Mutating a minibinder against a zinc-ribbon protein

The target was a zinc-ribbon domain containing protein from Betaproteobacteria.

Target sequence: MTISIDRSQWCRRSQRTTGHYDEDATEYEGIRCKCRLCTRSFVFTAEEQKNAYEVEKRFVWYLPKHCKECASHRESIEEPTKASRQEEGVSLNPVSC

Starting binder: SSYRIVMEVELSSGEIIKVDEIFNSMEGAIDFFIKFTEMLLRKDPGLSKSNRRRIESMLKDLKKIRKLGEDIPVEDTINGYMNIFTKQ

Structure prediction before any mutation:
């Protein structure tokens, strides 16, 4: 089953770039990522990419920083302890287009 | 805000380049990544043809993003770009 790229559904800023895909690409492919908390490899799937870039309008360079398991735990933990910790470097807050 | 970028990049030779840089703007961080990527393309002869092409395409896109100014989600850009260099 193929997951088609519909660039007309990307946010306006994404349409001015290409992200991980060249201009000729027609299908999303899974992107291997490394979880920043547990360090395991995981795949940002084609289906997840289509939802992120076309429905949620995330910038086309967006990639998740954590696997699903750690994201669930980190979101819960992060909310109660957010005031006690400051992250530096690349911002962890997603920015919509 | 200040931003700290920490990463290790392993060249095809096995050499590890460590990056630990602090920037006062995300635009400054993008400029760093452009220069860093240009240096890697010049100095890492062991890149496969496919990896080199992929990195060149992403460098081109990074330059487009830089020209679009401050309206671009710079944090997503840098995080996505760093994935190329993250040990899998």
């Amino acid at each position: 089953m193929t997951i088609s790229i519909d660039r007309s559904q990307w946010c306006r800023r994404s349409q001015r770039t290409t992200g991980h895909y060249d201009e000729d690409a027609t299908e999303y492919e899974g992107i291997r990522c490394k979880c920043r908390l547990c360090t395991r490899s995981f795949v940002f799937t084609a289906e997840e990419q289509k939802n992120a870039y076309e429905v949620e309008k995330r910038f086309v360079w967006y990639l998740p920083k954590h696997c699903k398991e750690c994201a669930s735990h980190r979101e819960s933990i992060e909310e109660p302890t957010k005031a006690s910790r400051q992250e530096e470097g690349v911002s962890l807050n997603p920015v919509s287009c | 805000s200040s931003y700290r970028i920490v990463m290790e990049v392993e060249l095809s030779s096995g050499e590890i380049i460590k990056v630990d840089e602090i920037f006062n703007s995300m635009e400054g961080a993008i400029d760093f990544f452009i220069k860093f990527t240009e240096m890697l393309l010049r100095k890492d002869p062991g890149l496969s043809k496919s990896n080199r092409r992929r990195i060149e395409s992403m460098l081109k896109d990074l330059k487009k993003i830089r020209k679009l100014g401050e309206d671009i989600p710079v944090e997503d850009t840098i995080n996505g770009y760093m994935n190329i260099f993250t040990k899998q």

Nothing here was measured: every structure and every effect on binding is a computed prediction.

Round 1 combined Ile72Met, Asp76Glu and Lys87Ala in the binder. The old residues respectively grazed target Arg13, rested against target Tyr62 and made a backbone hydrogen bond to target Lys34. I'd call the trio a predicted loser for binding, and it was dropped. Met72 reached target Phe59, but the binder shifted and position 87 lost its hydrogen bond, one possible cost.

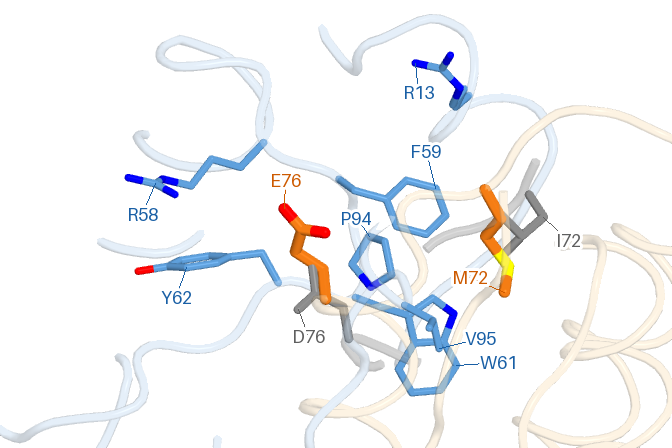
Asp76Glu and Ile72Met near target Arg13, Phe59 and Tyr62, with old side chains gray, new ones orange and target residues blue. These views use one predicted model apiece and draw its polar contacts as dashes; the text counts only contacts that most of the models share.

Round 2 tried Ile72Glu and Asp76Phe, again beside target Arg13 and Tyr62. Due to this pair, the modelled interaction was undermined, so the starting design stayed. Phe76 lay against target Phe59 and Trp61, while binder Pro73 and Ile65 lost those respective partners, suggesting competition for the same rings.

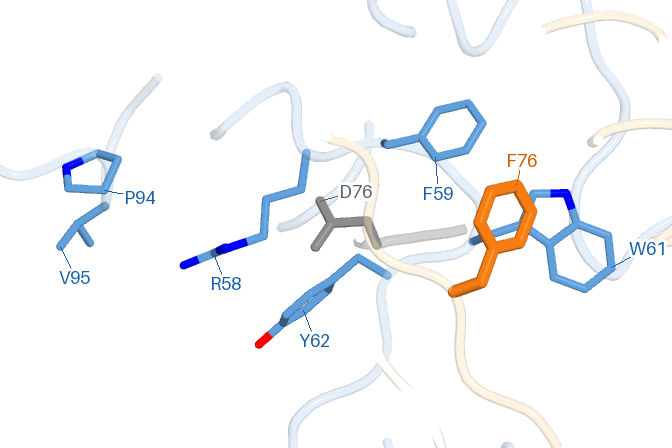
Asp76Phe near target Phe59, Trp61 and Tyr62.

Round 3 made Asn83Tyr, where asparagine had hydrogen-bonded to the target's Arg32 backbone and touched its Leu63. Carrying it, the binder was predicted to attach less firmly, and it was discarded. Tyrosine covered target Cys33, Lys34 and Leu63 and bonded to the Lys34 backbone instead. The smaller amide probably fitted this strand better.

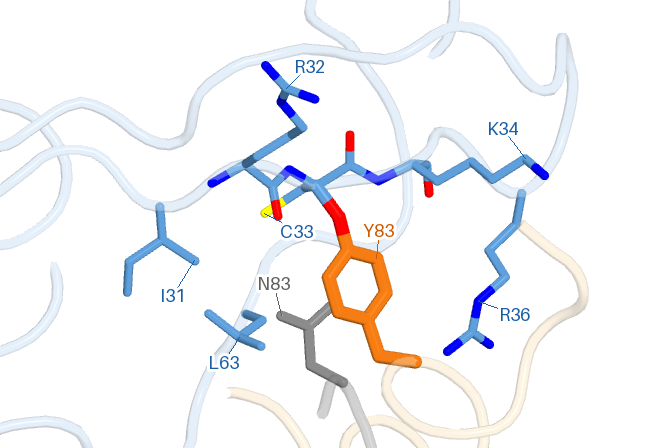
Asn83Tyr near target Arg32, Cys33 and Lys34.

Round 4 made Ser57Asn in the binder's second helix, where serine had no steady target contact. I'd call it a big winner for predicted binding, and it was kept. Asn57 hydrogen-bonded to target Asp22, and as the binder resettled, its Glu70 formed a salt bridge with target Arg16. The longer side chain likely spanned a gap that serine could not.

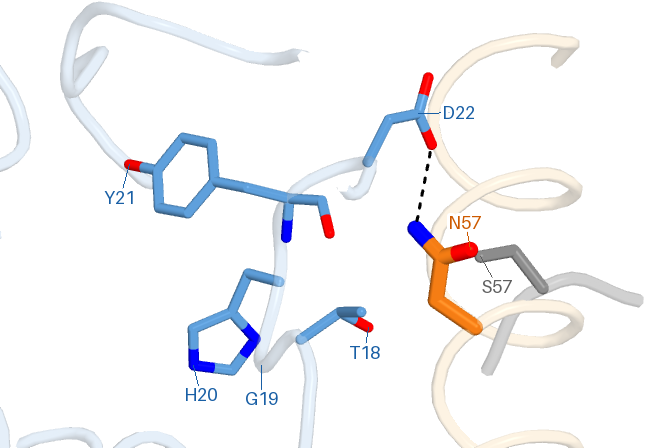
Ser57Asn near the target loop from Thr18 to Asp22.

Round 5 combined Ile65Tyr, Asp71Glu and Ile78Thr. Ile65 had touched target Thr17 and Trp61, Asp71 had brushed target Arg13 and Asn93, and Ile78 had no steady target partner. Due to these mutations, the predicted interaction was badly undermined, and none was kept. Tyr65 bonded to the target's Arg13 backbone but left its Trp61, and binder Asn83 lost its hydrogen bond. No single mutation could be blamed.

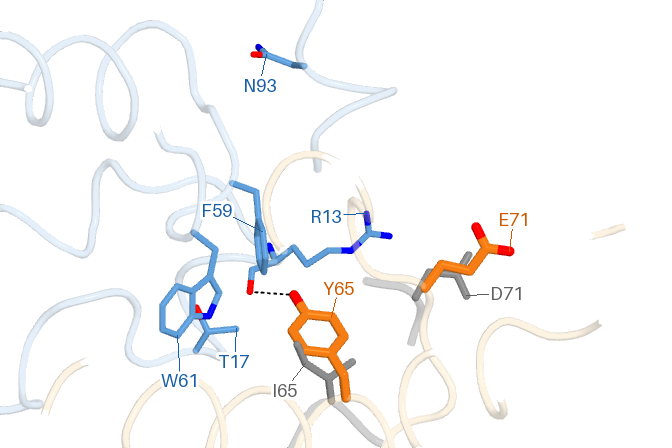
Ile65Tyr and Asp71Glu near target Arg13, Thr17 and Phe59.

Round 6 paired Ile65Thr with Asp76Pro. Both old residues had touched target Trp61, with Ile65 also on target Thr17 and Asp76 on target Tyr62. Carrying the pair, the binder was expected to attach far less firmly, so both were dropped. Thr65 only grazed target Arg13, and Pro76 retained just target Trp61. Proline, lacking a backbone amide hydrogen, may also have disturbed the third helix.

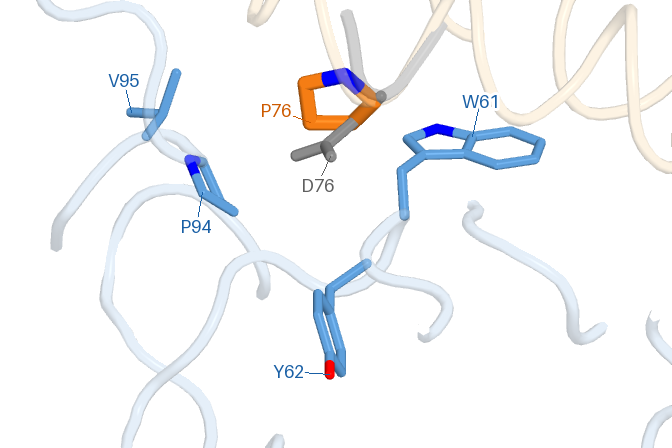
Asp76Pro near target Trp61 and Tyr62.

Round 7 tried Ile65Val alone, at the same contact with target Thr17 and Trp61. I'd call it neutral for predicted binding, and isoleucine stayed. Valine merely brushed target Thr17, suggesting that isoleucine's packing had contributed little.

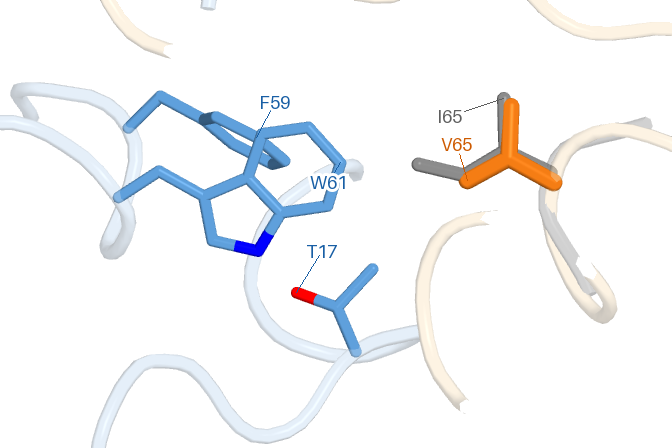
Ile65Val near target Thr17, Phe59 and Trp61.

Round 8 combined Arg54Glu and Glu75Gly. Arg54 had skimmed target His20, Ile31 and Leu63, while Glu75 had formed a salt bridge with target Lys65. Due to the pair, the computed interaction was weakened, and neither was retained. Glu54 hydrogen-bonded to target His20, but the salt bridge vanished, as did Asn57's bond to target Asp22. Those losses plausibly outweighed the gain.

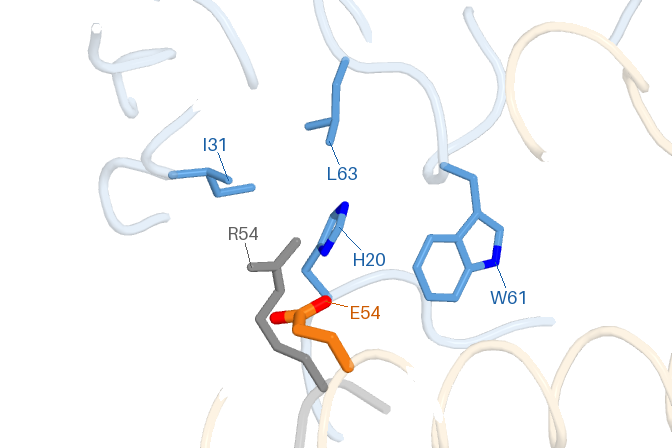
Arg54Glu near target His20, Ile31 and Leu63.

Round 9 made Ser2Asn, at a loop position without lasting target contact. Carrying it, the binder was predicted to attach about as firmly, so serine stayed. Asparagine found no partner either, which probably explained the result.

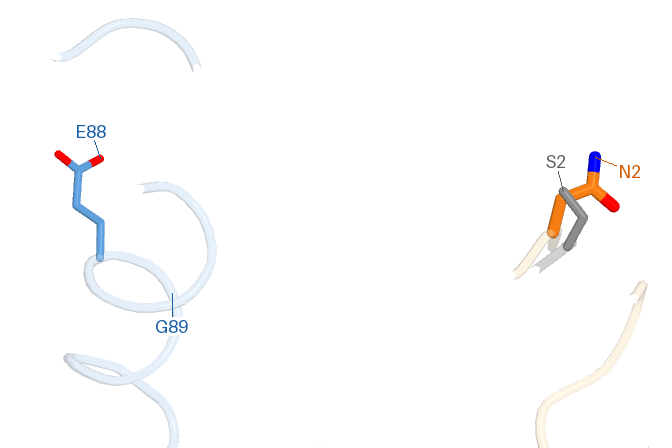
Ser2Asn with target Glu88 and Gly89.

Round 10 combined Ser2Ala, Arg54Ser and Pro73Phe. Ser2 had no target partner, Arg54 had only glancing contacts, and Pro73 had leaned on target Phe59. I'd call this set a loser for modelled binding, and it was set aside. Ser54 bonded to target His20 and Phe73 kept proline's partner, but binder Leu62, Ile65 and Ile72 came off target Trp61, perhaps because of the bulkier ring.

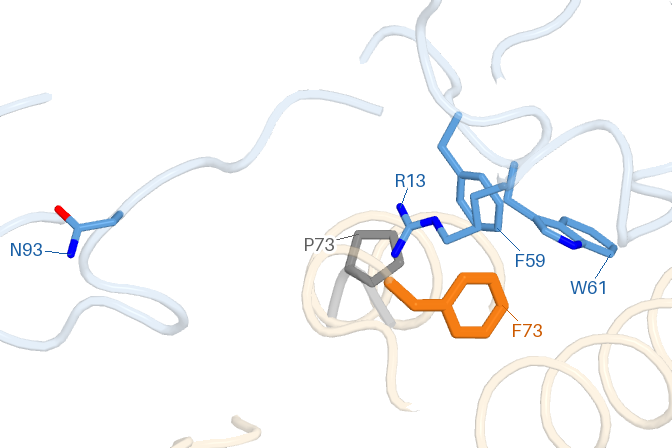
Pro73Phe near target Arg13, Phe59 and Trp61.

Round 11 paired Glu70Leu with Thr77Glu. Glu70 had formed a salt bridge with target Arg16, and Thr77 had rested on target Trp61. Due to these mutations, the predicted interaction was severely undermined, and both were rejected. Leu70 still touched target Arg16 but could not pair with its charge, while Glu77 bridged to target Arg13. That exchange may have driven the shift that cost binder Ile65 its packing.

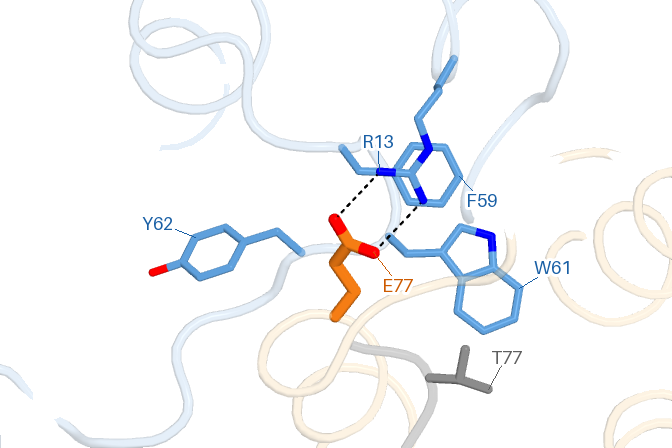
Thr77Glu near target Arg13, Phe59 and Trp61, with the old binder laid onto the new pose.

Round 12 combined Ser50Asp, Asn57Thr and Tyr81Lys. Of the old residues, only Asn57 had a steady contact, its hydrogen bond to target Asp22. Carrying all three, the binder was expected to hold far less firmly, and they were dropped. Lys81 reached target Trp61, but Thr57 touched target Asp22 without bonding, and binder Arg53 lost its salt bridge to that aspartate. Loosening this polar anchor was a likely cause.

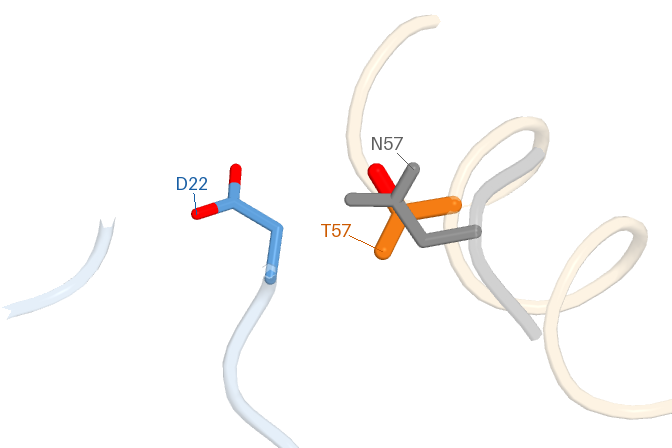
Asn57Thr beside target Asp22, with the old binder laid onto the new pose.

Round 13 combined Ser25Thr, Asp71Glu and Gly80Ala. Ser25 had no steady target contact, Asp71 had brushed target Arg13 and Asn93, and Gly80 had grazed target Leu63. I'd call the set a predicted winner, and it gave the best design so far. Glu71 formed a salt bridge with target Arg13, and Ala80 lightly met target His20, Trp61 and Leu63, although binder Asp61 lost hydrogen bonds. Glutamate's reach or alanine's preference for helices could have helped, but neither was tested alone.

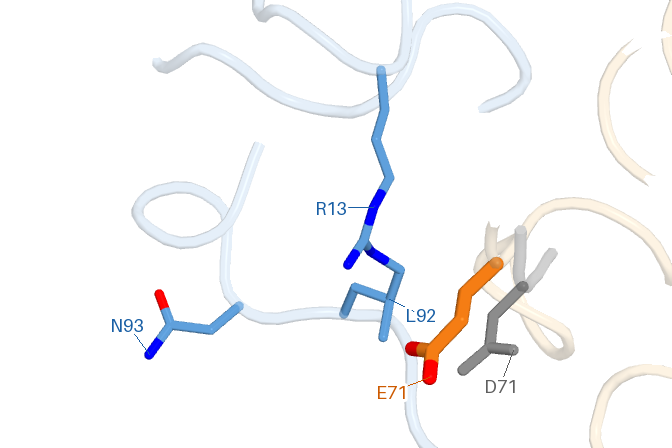
Asp71Glu near target Arg13, Leu92 and Asn93.

Round 14 combined Arg53Asn, Arg54His and Asp61Gln. Arg53 had paired with target Asp22, Arg54 had by now bonded to target His20, and Asp61 to the backbone of target Thr18. Due to these mutations, the modelled interaction was greatly undermined, and they were discarded. No reliable binding arrangement emerged, possibly because so many polar links to one target loop changed at once.

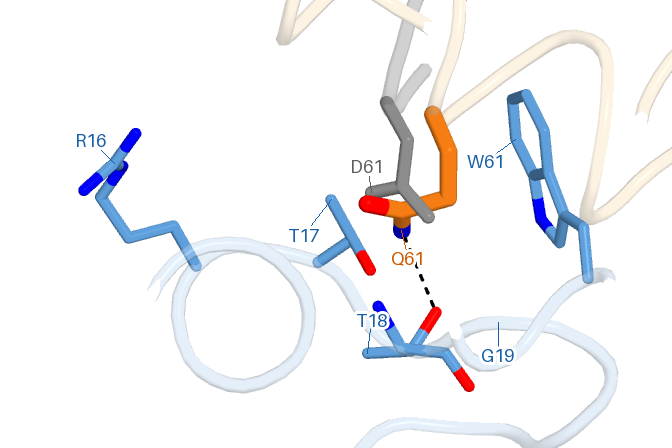
Asp61Gln with target Thr17, Thr18 and Gly19.

Round 15 paired Asp61Tyr with Leu62Val. Asp61 had contacted target Thr17 and Thr18, and Leu62 had lain against target Trp61. Carrying both, the binder was predicted to attach about as firmly as the best design so far, which stayed. Tyr61 spread over target Arg16, Thr17 and Phe59, while Val62 lost contact and Asn57 let go of target Asp22. Gains and losses apparently cancelled.

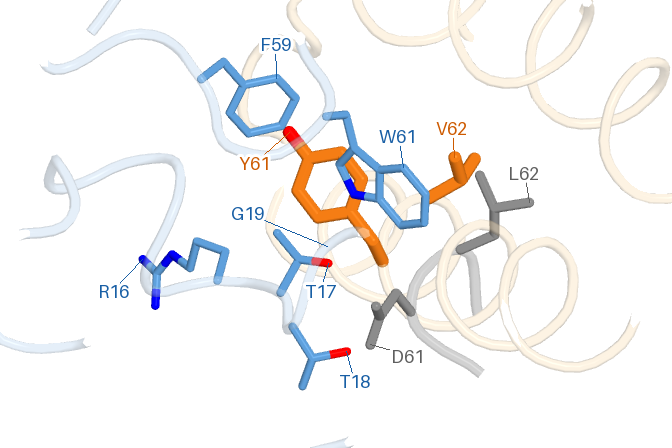
Asp61Tyr and Leu62Val near target Arg16, Thr17, Phe59 and Trp61.

Round 16 paired Lys60Arg with Ile65Tyr. Lys60 had no steady target partner, and Ile65 now only skimmed target Arg16, Thr17 and Trp61. I'd call the pair a winner for computed binding, and both were kept. Arg60 hydrogen-bonded to target Thr18 and formed a salt bridge with target Glu23. Tyr65 nestled among target Arg16, Thr17, Phe59 and Trp61 and bonded to the target's Arg13 backbone, although binder Glu71 lost its salt bridge. Both new side chains plausibly helped, but round 5 suggested that tyrosine's value depended on its company.

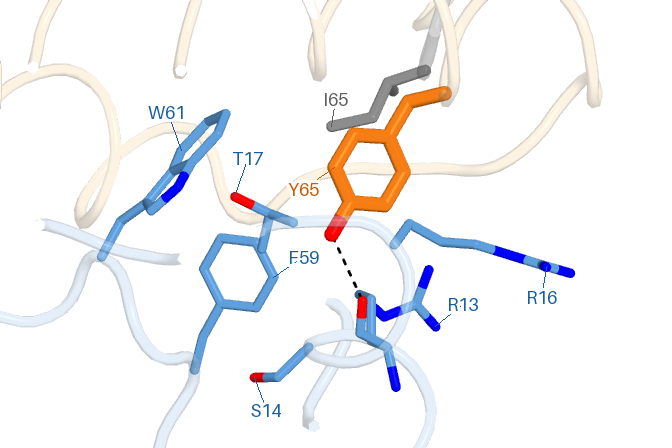
Ile65Tyr near target Arg13, Arg16, Thr17, Phe59 and Trp61.

Round 17 paired Asn57Lys with Asn79Asp. Asn57 had bonded to the target's Asp22 and Tyr21 backbone, while Asn79 had bonded to target Arg36 and touched target Lys65. Due to the pair, the predicted interaction was sharply undermined, and both asparagines stayed. Lys57 formed a salt bridge with target Asp22, as did Asp79 with target Arg36 and Lys65, so the new contacts did not explain the result. Stripping water from the added charges may have cost more than pairing repaid.

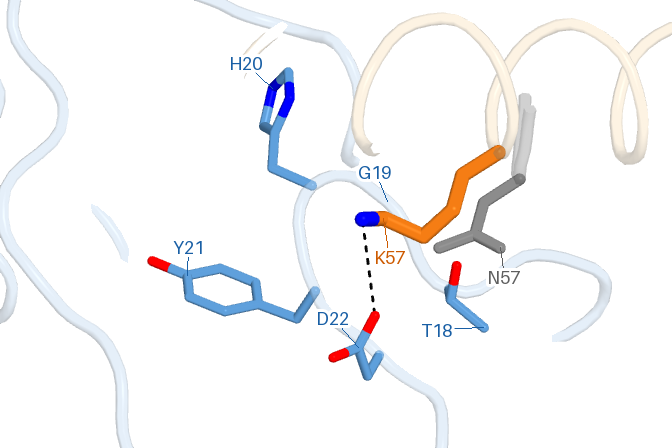
Asn57Lys near target His20, Tyr21 and Asp22.

The best design overall came from round 16 and carried Ser25Thr, Ser57Asn, Lys60Arg, Ile65Tyr, Asp71Glu and Gly80Ala. It was predicted to bind far better than the start, with a confidently modelled interface.

Final binder: SSYRIVMEVELSSGEIIKVDEIFNTMEGAIDFFIKFTEMLLRKDPGLSKSNRRRIENMLRDLKKYRKLGEEIPVEDTINAYMNIFTKQ

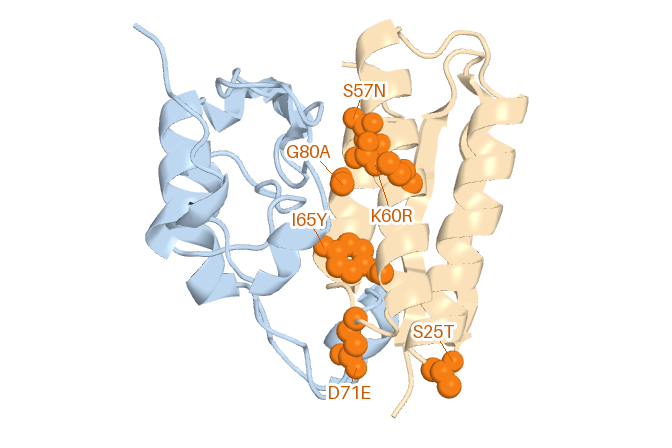
The final complex, with the target pale blue, the binder pale orange and side chains that differ from the start as orange spheres.

The predictions favored a polar face on the binder's second helix, matched to the target loop from Thr17 to Glu23. Asn57, a neutral amide bonding to target Asp22, was the only gain traced to a single mutation. Around it, arginines at 53, 54 and 60 served target Asp22, His20 and Glu23 respectively, while Asp61 held the loop's threonines.

They also favored covering target Phe59 and Trp61 with nonpolar surface from binder Met58, Leu62, Tyr65, Pro73 and Thr77. Further out, binder Glu70 and Glu75 supplied negative charge for target Arg16 and Lys65, and the small amides of Asn79 and Asn83 bonded to the target's Arg36 and Arg32 backbone.

The predictions disfavored tyrosine at binder position 83. With less certainty, because the mutations came in groups, they argued against replacing Asn57, shortening the arginines at 53 and 54, removing the acids at 70 and 75, adding acids at 77 or 79, and placing phenylalanine at 73 or 76 or proline at 76. A new contact often failed to pay when established ones were lost with it.